# Nanobody variants against a sucrose phosphatase-like domain

The target is a sucrose phosphatase-like domain-containing protein from Oceanospirillales.

Target sequence: MPATPDDDQIRYLFTDVDDTLTTDGRLLPETLAALYQLEAAGIQVVPVTGGCAGWCDQMIRLWPVAAVIGENGAFYFDRDEAGRVEYHGWDSEQTRSERQQQLLALATQALQQVPQMQLAKDQPYRLADVALDYNQDVSGISAEQRDQVLALFHQAGAQARASSIHINAWLGDYSKQAMSERLLKQKFGLNDAAIQQQVAYVGDSANDEPMFAYLQHTFGVANIRPWLPDMTHHPRHILSANGGLGFNELAQKLYPHQH

Starting nanobody, numbered sequentially along the chain: QVQLVETGGGLVQPGGSLRLSCTASGFTFRDFAMNWVRQAPGKGLEWLSGIGLGDGKPYYVDSVKGRFTISRDNAKNTLYLQMNSLQPDDTAVYFCARRSPWFRYGSLNFHYWGQGTQVTVSS

Modelled complex:
Amino acid sequence: MPATPDDDQIRYLFTDVDDTLTTDGRLLPETLAALYQLEAAGIQVVPVTGGCAGWCDQMIRLWPVAAVIGENGAFYFDRDEAGRVEYHGWDSEQTRSERQQQLLALATQALQQVPQMQLAKDQPYRLADVALDYNQDVSGISAEQRDQVLALFHQAGAQARASSIHINAWLGDYSKQAMSERLLKQKFGLNDAAIQQQVAYVGDSANDEPMFAYLQHTFGVANIRPWLPDMTHHPRHILSANGGLGFNELAQKLYPHQH
Amino acid sequence: QVQLVETGGGLVQPGGSLRLSCTASGFTFRDFAMNWVRQAPGKGLEWLSGIGLGDGKPYYVDSVKGRFTISRDNAKNTLYLQMNSLQPDDTAVYFCARRSPWFRYGSLNFHYWGQGTQVTVSS
């Protein structure tokens, strides 16, 4: 009998970063060790994050990962055979730049409407999107004001989402799922069947739902549970530990199968 | 505007039961997932249970699974939590909570809360 999906040999692990690799905002020593264990086992790890390009640059340089997808799929970084970091955009450089300038102009309008907001302090490290701080380094912004700003971006045709501290907005037809698929097919050369057999995803929230819908081998760290009522597509497995400790639990399951 | 009002708390002996209610107004109740969250004295917020929109599925944290049952009555705009086999560690303020549809990530990120109802489990 051919292997079932649960018996498939996982070669690629795509993972959300915040509250999946991290625990309470930090990368724990044991989670970093798990990344090295996965690398030693021949499993290629790809962080998939909404985080800024500056964080992604650090990740590709310092972590034992094969590539890093950043700013919700606007680009990925990898290394060439000489070890040099390379950038691969979803859009042309001209389109990316023009779209970010449009988003910054919209952010200026938003700041005129809600002057207590500010650009996120990491904005200078972003290549494609814009982030507005409404609850990290500022306070006193109401849910109505936050939603007003979200609507401003949506009315202009941008995608926009809120976390507990930021509004992130972007333009274009890319996503975490779309860039993951492009990377799997173009960089790793996988066809659709191989993707379903060899690729696992781990995440922690409703933001990961498109990846859970896309792949067969899907995992949620324990802190996903409060999100399950809001989701149509669930991970197939829920790990017993939160964040990076849940990631470690998954890594241990994958690592023995590769040795 | 959005209002959530919890009732049904009180003092109960260990092993006892309570049924909490949360009456909702100011939004189309059946269109939103609803949640129960508690805060024990001196501790942070703990998500206990949620139920999907419509006639949606219930979800529980492991520590209350089997003891607590979440349900909703969409005709009465009311969320329920049946709590059985209560123990002193269940002593807390219990909140009904709803998330904004724009929020897709972040830890316990609920935007609309009730005032809470006190549950005390003591002999």
């Amino acid at each position: 009998m051919p292997a079932t999906p649960d018996d498939d040999q996982i070669r690629y692990l795509f993972t959300d970063v915040d509250d999946t690799l991290t625990t309470d905002g930090r990368l724990l020593p044991e989670t970093l060790a798990a990344l090295y264990q996965l690398e030693a086992a021949g499993i290629q790890v790809v962080p998939v994050t909404g985080g800024c390009a500056g964080w992604c640059d650090q990740m590709i340089r310092l972590w034992p990962v094969a590539a890093v997808i950043g700013e919700n799929g606007a680009f990925y970084f990898d290394r060439d055979e000489a070890g040099r970091v390379e950038y691969h955009g979803w859009d042309s450089e001209q389109t990316r730049s023009e779209r970010q300038q449009q988003l910054l102009a919209l952010a200026t309008q938003a700041l005129q409407q809600v002057p207590q907001m500010q650009l996120a302090k990491d904005q200078p490290y972003r290549l494609a999107d814009v982030a507005l701080d409404y609850n990290q380094d500022v306070s006193g912004i109401s849910a109505e004001q936050r939603d007003q700003v979200l609507a401003l971006f949506h009315q202009a045709g941008a995608q926009a989402r809120a976390s507990s501290i930021h509004i992130n907005a972007w333009l274009g037809d890319y996503s975490k799922q779309a860039m993951s698929e492009r990377l799997l097919k173009q960089k790793f050369g996988l066809n659709d069947a191989a993707i379903q057999q060899q690729v696992a995803y781990v995440g922690d929230s409703a933001n990961d739902e498109p990846m859970f819908a896309y792949l067969q081998h899907t995992f949620g760290v324990a802190n996903i549970r409060p999100w399950l009522p809001d989701m149509t597509h669930h991970p197939r497995h829920i790990l017993s530990a939160n964040g990076g400790l849940g990631f470690n639990e998954l890594a241990q399951k994958l690592y023995p199968h590769q040795h | 505007q959005v209002q959530l009002v919890e009732t049904g708390g009180g003092l109960v002996q260990p092993g006892g039961s309570l049924r909490l209610s949360c009456t909702a107004s100011g939004f189309t109740f059946r269109d939103f997932a609803m949640n129960w969250v508690r805060q024990a004295p001196g501790k942070g917020l703990e998500w206990l249970s949620g139920i999907g929109l419509g006639d949606g599925k219930p979800y529980y944290v492991d520590s209350v699974k089997g003891r607590f049952t979440i349900s909703r009555d969409n005709a009465k705009n009311t969320l329920y939590l049946q709590m059985n086999s209560l123990q002193p560690d269940d002593t807390a303020v219990y909140f009904c909570a709803r998330r904004s549809p724009w929020f897709r990530y972040g830890s316990l990120n609920f935007h609309y809360w009730g005032q809470g109802t006190q549950v005390t489990v003591s002999s």

All structures and binding outcomes here are computed, and none is measured.

## CDR3 positions 99, 103 and 104

Round 1 applies R99E+F103G to the starting design, and the modelled interface deteriorates sharply. Binder Arg99 originally forms a salt bridge with target Asp230, hydrogen-bonds to the Pro226 backbone and lies against Trp227, while binder Phe103 rests on target Arg146 and Ala162. The variant has no reliable placement. Glutamate may repel target Asp230, but the two replacements cannot be separated.

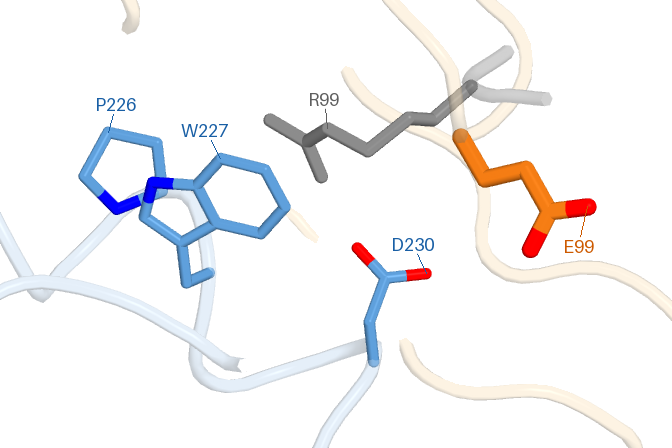
R99E overlaid on the earlier pose near target Pro226, Trp227 and Asp230, with the old side chain gray, the new orange and target residues blue. These views use one predicted model apiece and draw its polar contacts as dashes; only those that persist from model to model count as bonds in the text.

Round 2 tries R99Y+R104Y, and the deterioration is again large. Binder Arg104 starts out against target Ala206 and Asn207, with backbone hydrogen bonds there and a salt bridge to Glu209. Neutral tyrosines cannot supply either arginine's charge pairing, which may explain why no dependable complex is predicted.

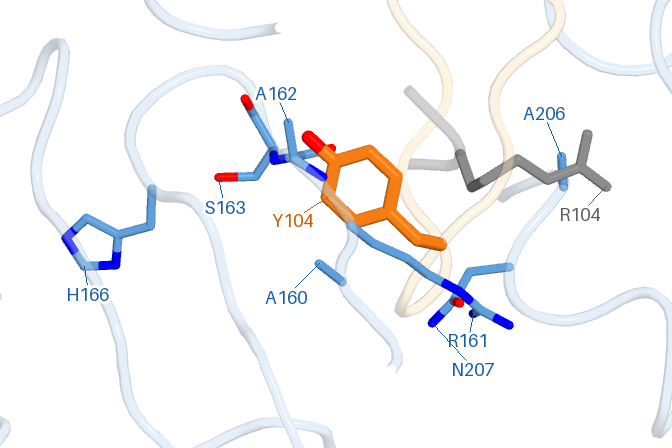
R104Y overlaid on the earlier pose near target Arg161, Ala206 and Asn207.

With R104M in round 3, the modelled interface is about unchanged. Methionine gives up the salt bridge and hydrogen bonds but lies against target Arg161 and Ala206, and binder Ser107 gains contact with target Pro226. A charge at position 104 therefore appears dispensable. The start remains the running best.

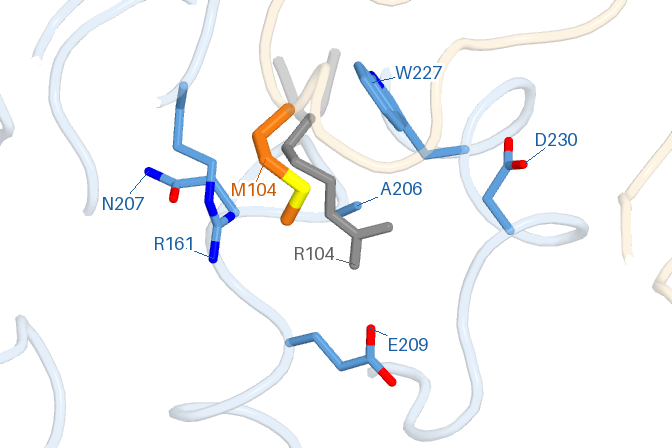
R104M beside target Arg161, Ala206, Asn207 and Glu209.

## CDR2 near target Pro229

Round 4 makes the replacement G52Y, and the modelled interface deteriorates severely. Binder Gly52 only grazes target Pro229, and the tyrosine variant finds no convincing position. There may be too little room for a ring, or the loop may need glycine's flexibility.

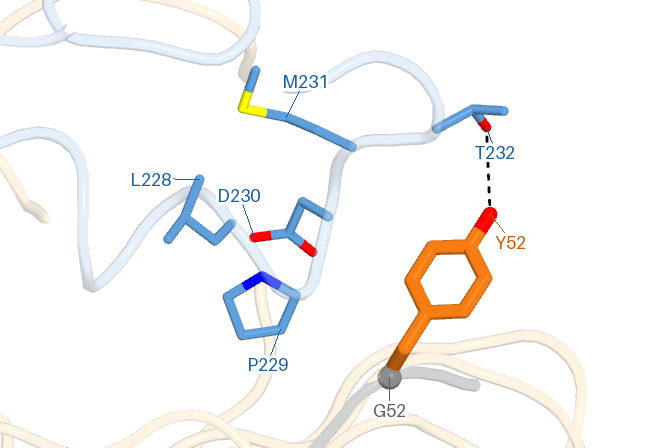
G52Y beside target Leu228, Pro229 and Asp230.

Y59L, in round 5, also brings a large deterioration. Binder Tyr59 covers target Leu228 and Pro229 and hydrogen-bonds to His234. Leucine keeps the hydrophobic character but lacks the flat ring, reach and hydroxyl, a plausible reason why the predicted binding mode becomes uncertain.

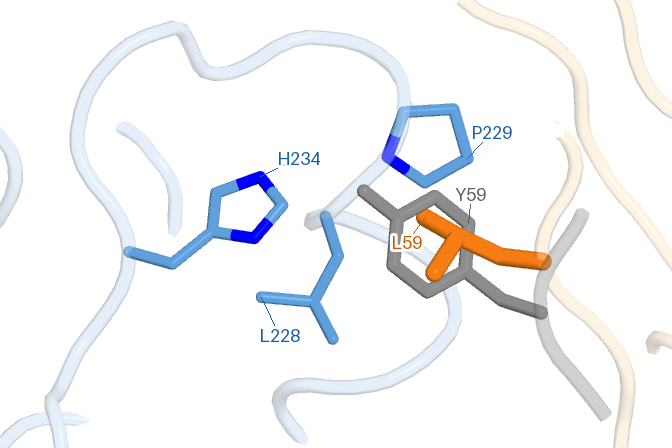
Y59L beside target Leu228, Pro229 and His234.

## CDR3 and the neighbouring loops

Round 6 combines R99F+Y105D in CDR3, and the modelled interface deteriorates greatly. Binder Tyr105 sits on target Ala162, Ser163 and Asn207 and hydrogen-bonds to Asn168. Aspartate removes that aromatic surface while phenylalanine removes the charge at 99. Either could account for the lack of a trustworthy pose.

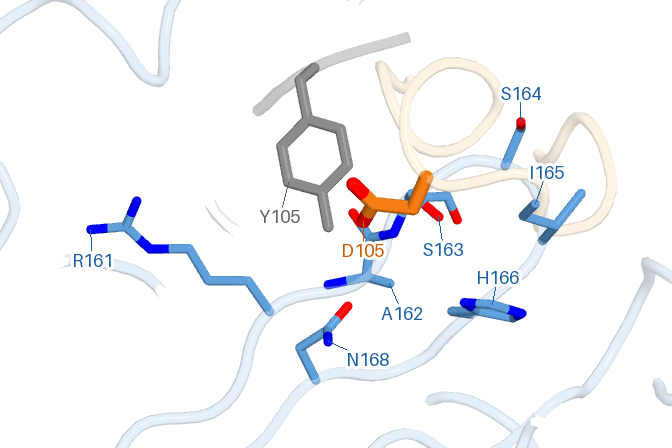
Y105D overlaid on the earlier pose near target Ala162, Ser163 and Asn168.

In round 7, G50F+R104Y causes a steep deterioration. Binder Gly50, in CDR2, just brushes target Pro229, so a phenyl ring might crowd that helix. The variant cannot be placed with confidence, and the share due to binder Tyr104 is unknown.

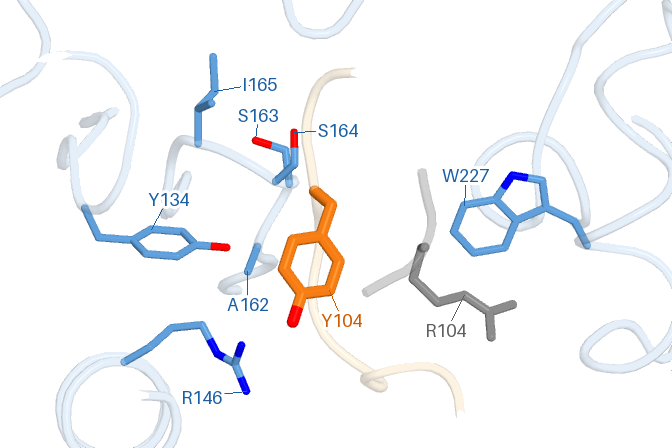
R104Y overlaid on the earlier pose near target Arg146, Ser163 and Trp227.

Round 8 tests F103S+N109H in CDR3, and the modelled interface holds roughly steady. Binder Ser103 loses the phenyl ring's contact with target Arg146 and only skims Ala162 and Trp227. Binder His109 meets target Ser164 as asparagine does, and binder Tyr59 adds packing against target His234. The ring at 103 seems unnecessary in this combination, but neither replacement is kept.

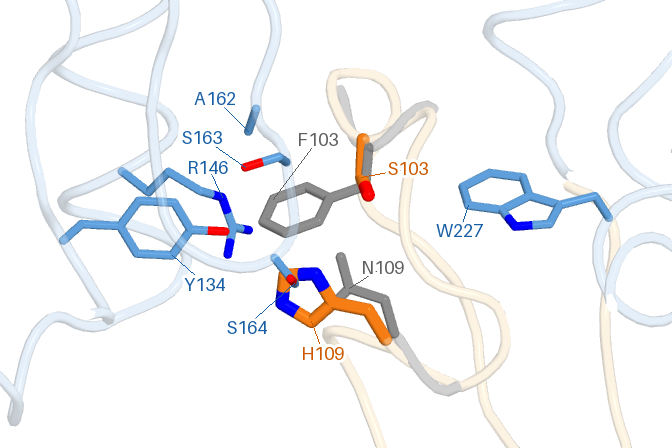
F103S+N109H beside target Arg146, Ala162, Ser164 and Trp227.

The modelled interface deteriorates sharply with G50Y+S107H in round 9. Both original residues make only light contact, binder Gly50 with target Pro229 and binder Ser107, in CDR3, with target Asp19. No reliable complex emerges. Crowding at 50 would fit this result and round 7, although neither isolates that position.

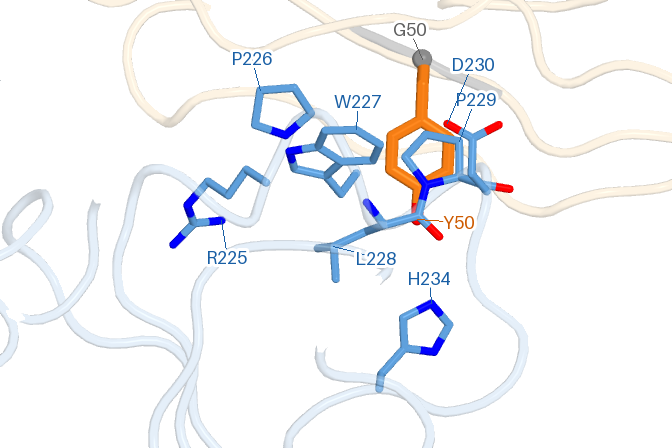
G50Y overlaid on the earlier pose near target Pro226, Leu228 and Pro229.

Round 10 makes R99Y alone, and the deterioration is large. Tyrosine could in principle lie against target Trp227, but it cannot form arginine's salt bridge to Asp230. This single replacement is enough to leave the pose unresolved, suggesting that binder Arg99 is an anchor and that its loss could explain round 2.

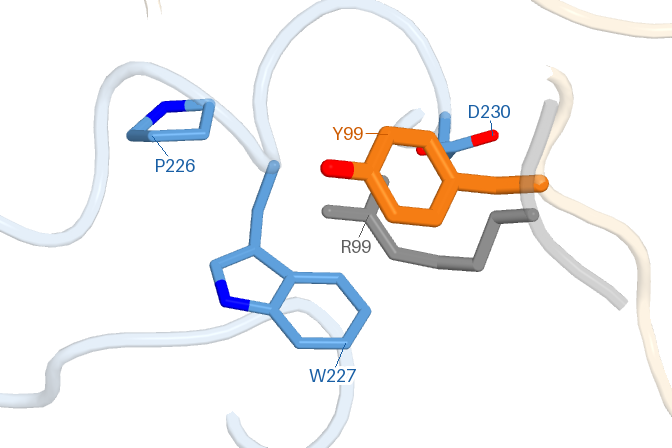
R99Y overlaid on the earlier pose near target Pro226, Trp227 and Asp230.

With A33F+R99T in round 11, the modelled interface deteriorates heavily. Binder Ala33, in CDR1, fits its methyl group against target Pro229 and Asp230. Phenylalanine may be too bulky there, but the short, neutral threonine at 99 could by itself explain the uncertain placement.

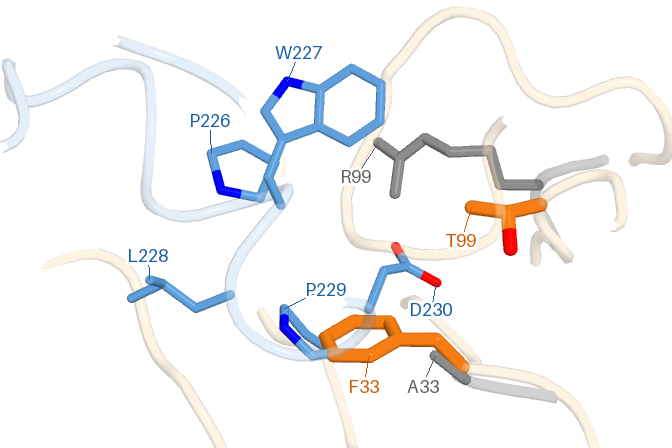
A33F+R99T overlaid on the earlier pose near target Trp227, Pro229 and Asp230.

Round 12 pairs Y59L+R99G, and another large deterioration follows. The binder loses both the ring over target Leu228 and Pro229 and the charged partner of target Asp230, and no credible pose remains. This agrees with the single replacements at both positions. The running best is still the start.

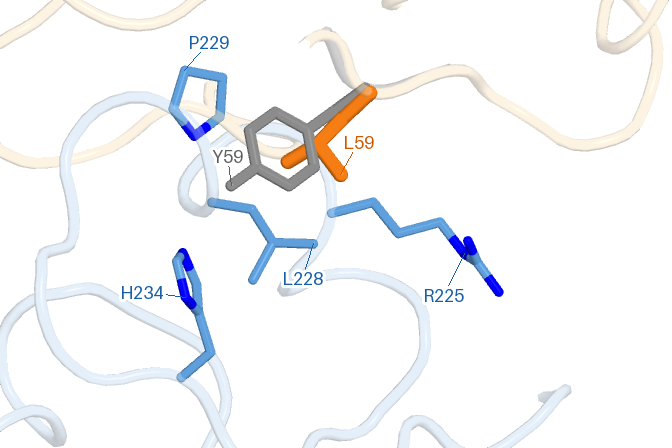
Y59L overlaid on the earlier pose near target Leu228, Pro229 and His234.

## The middle of CDR3 and target Ala162

Round 13 tries W102Y+F103V, and the modelled interface improves. Binder Tyr102 keeps tryptophan's contacts with target Leu150 and His154, adds Asp147, and forms a backbone-to-backbone hydrogen bond with Ala162. Binder Val103 stays on target Arg146 and trades Ala162 for Ser163, while binder Ser100 gains a hydrogen bond to target Arg146. The smaller side chains may let the loop settle against the target strand, though neither can be credited alone. Both enter the running best.

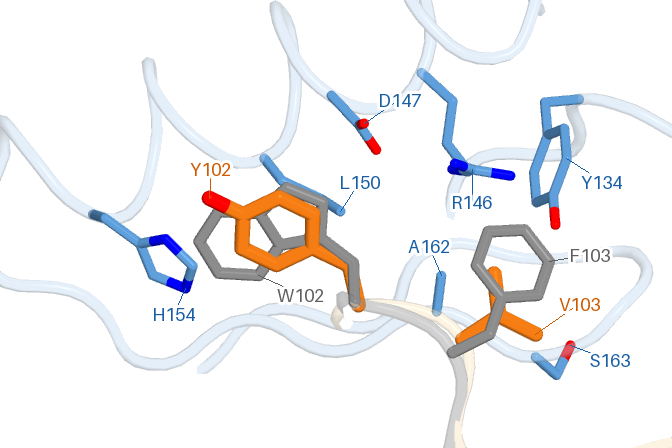
W102Y+F103V beside target Arg146, Asp147, Leu150, His154 and Ala162.

R104F+Y105G follows in round 14, and the modelled interface improves again. Binder Phe104 forgoes the salt bridge to target Glu209 and spreads over Arg161 and Trp227 as well as Ala206 and Asn207. Its backbone keeps a hydrogen bond to target Ala162 and gains Ser164, while losing Ser205, Ala206 and Asn207. Binder Gly105 sheds tyrosine's contacts with target Ser163, Asn168 and Asn207 and scarcely reaches Trp227.

Elsewhere, binder Val103 shifts from target Ser163 back to Ala162, binder Ser107 meets target Pro226, and binder Tyr102 leaves target Asp147 and Leu150. One reading is that glycine makes room for the neighbouring ring. The pair is carried forward.

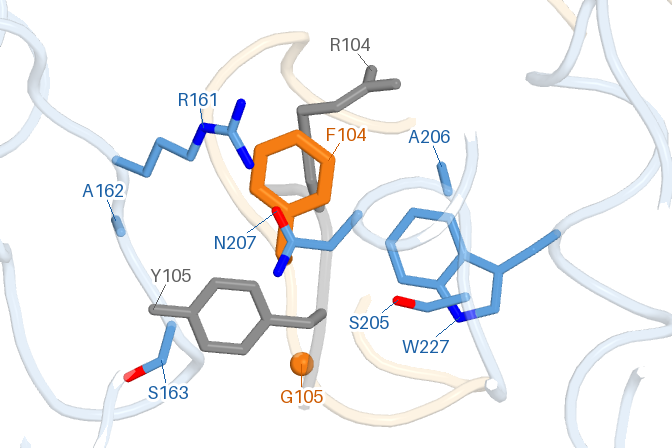
R104F+Y105G beside target Arg161, Ala206, Asn207 and Trp227.

## Along CDR3 to its base

In round 15, Y102L+Y112R makes the modelled interface deteriorate. Binder Leu102 retains contact with target His154 and the backbone bond to Ala162, and regains Leu150. Binder Arg112 forms a salt bridge with target Glu144, where tyrosine only grazes Asp147. Binder Asn109 and His111 gain hydrogen bonds to the target's Ser163 backbone and Asp147, respectively, while binder Phe104 leaves target Trp227. These mostly favorable contacts do not explain the result, and the pair is dropped.

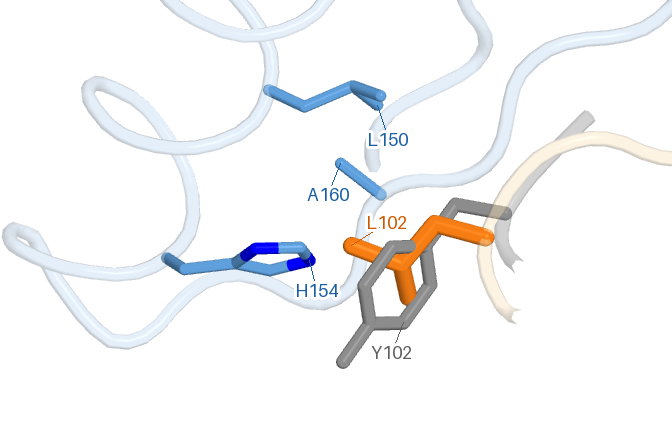
Y102L beside target Leu150, His154 and Ala160.

Round 16 applies R99Q+G105F, and the modelled interface deteriorates severely. Glutamine can donate hydrogen bonds but lacks the charge that pairs binder Arg99 with target Asp230. Phenylalanine also returns bulk to position 105, near target Trp227. Without a dependable pose, the two effects cannot be told apart, and the running best stays as it is.

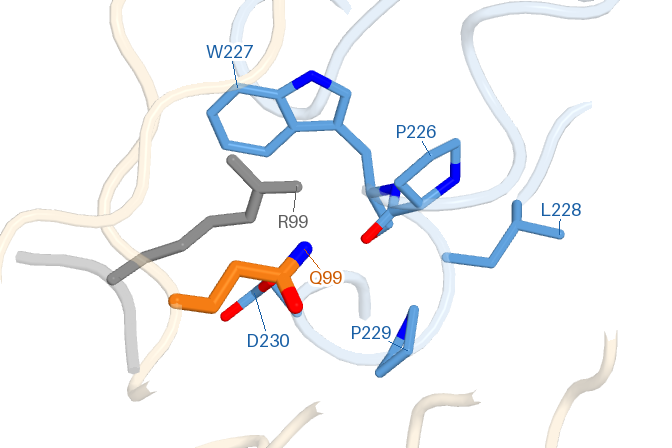
R99Q overlaid on the earlier pose near target Pro226, Trp227 and Asp230.

With H111S in round 17, the modelled interface improves. Binder Ser111 keeps histidine's hydrogen bond to target Arg146 but gives up its packing against Ala143 and Arg146. Binder Ser100 and Tyr112 both gain hydrogen bonds to target Asp147, although binder Phe104 loses target Trp227. A smaller polar residue may let the loop's base approach this charged helix more closely. The replacement is kept.

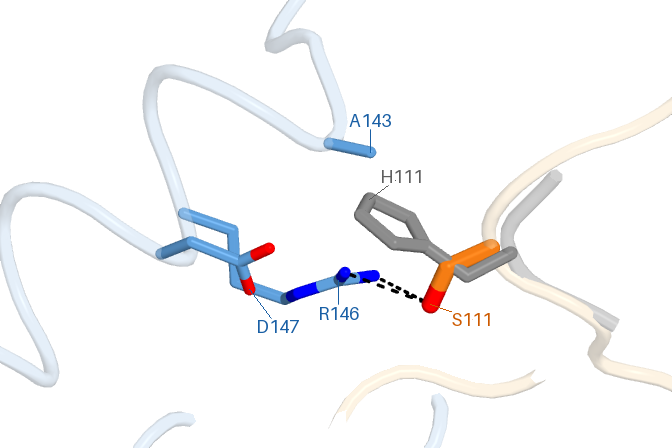
H111S beside target Ala143, Arg146 and Asp147.

## The whole interface

The overall best carries W102Y+F103V+R104F+Y105G+H111S. Its interface is confidently predicted and ranks far above that of the start.

Final sequence: QVQLVETGGGLVQPGGSLRLSCTASGFTFRDFAMNWVRQAPGKGLEWLSGIGLGDGKPYYVDSVKGRFTISRDNAKNTLYLQMNSLQPDDTAVYFCARRSPYVFGGSLNFSYWGQGTQVTVSS

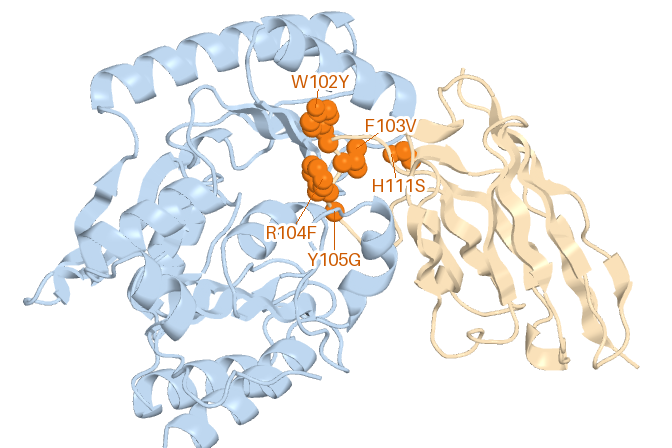
The final complex, with the target pale blue, the binder pale orange and side chains that differ from the start as orange spheres.

Against the target helix spanning Arg225 to Asp230, the predictions favor binder Arg99 for charge pairing and Tyr59 for aromatic cover, with framework Trp47 resting on target Arg225 and Pro226. They favor keeping binder Gly52 small, and probably Ala33 and Gly50 too, though those change only in pairs.

Along the target strand at Ala162, they favor backbone hydrogen bonding from a CDR3 that pairs Tyr102 with Val103 and Phe104 with Gly105. Position 104 can be hydrophobic, lying on target Arg161, Ala206 and Asn207. At target Arg146 and Asp147, the favored partners are the hydroxyl-bearing binder residues Ser100, Ser111 and Tyr112.

The predictions argue against replacing binder Arg99, shortening Tyr59 to leucine, putting rings on the small positions facing target Pro229, or assuming that an added salt bridge means a better interface.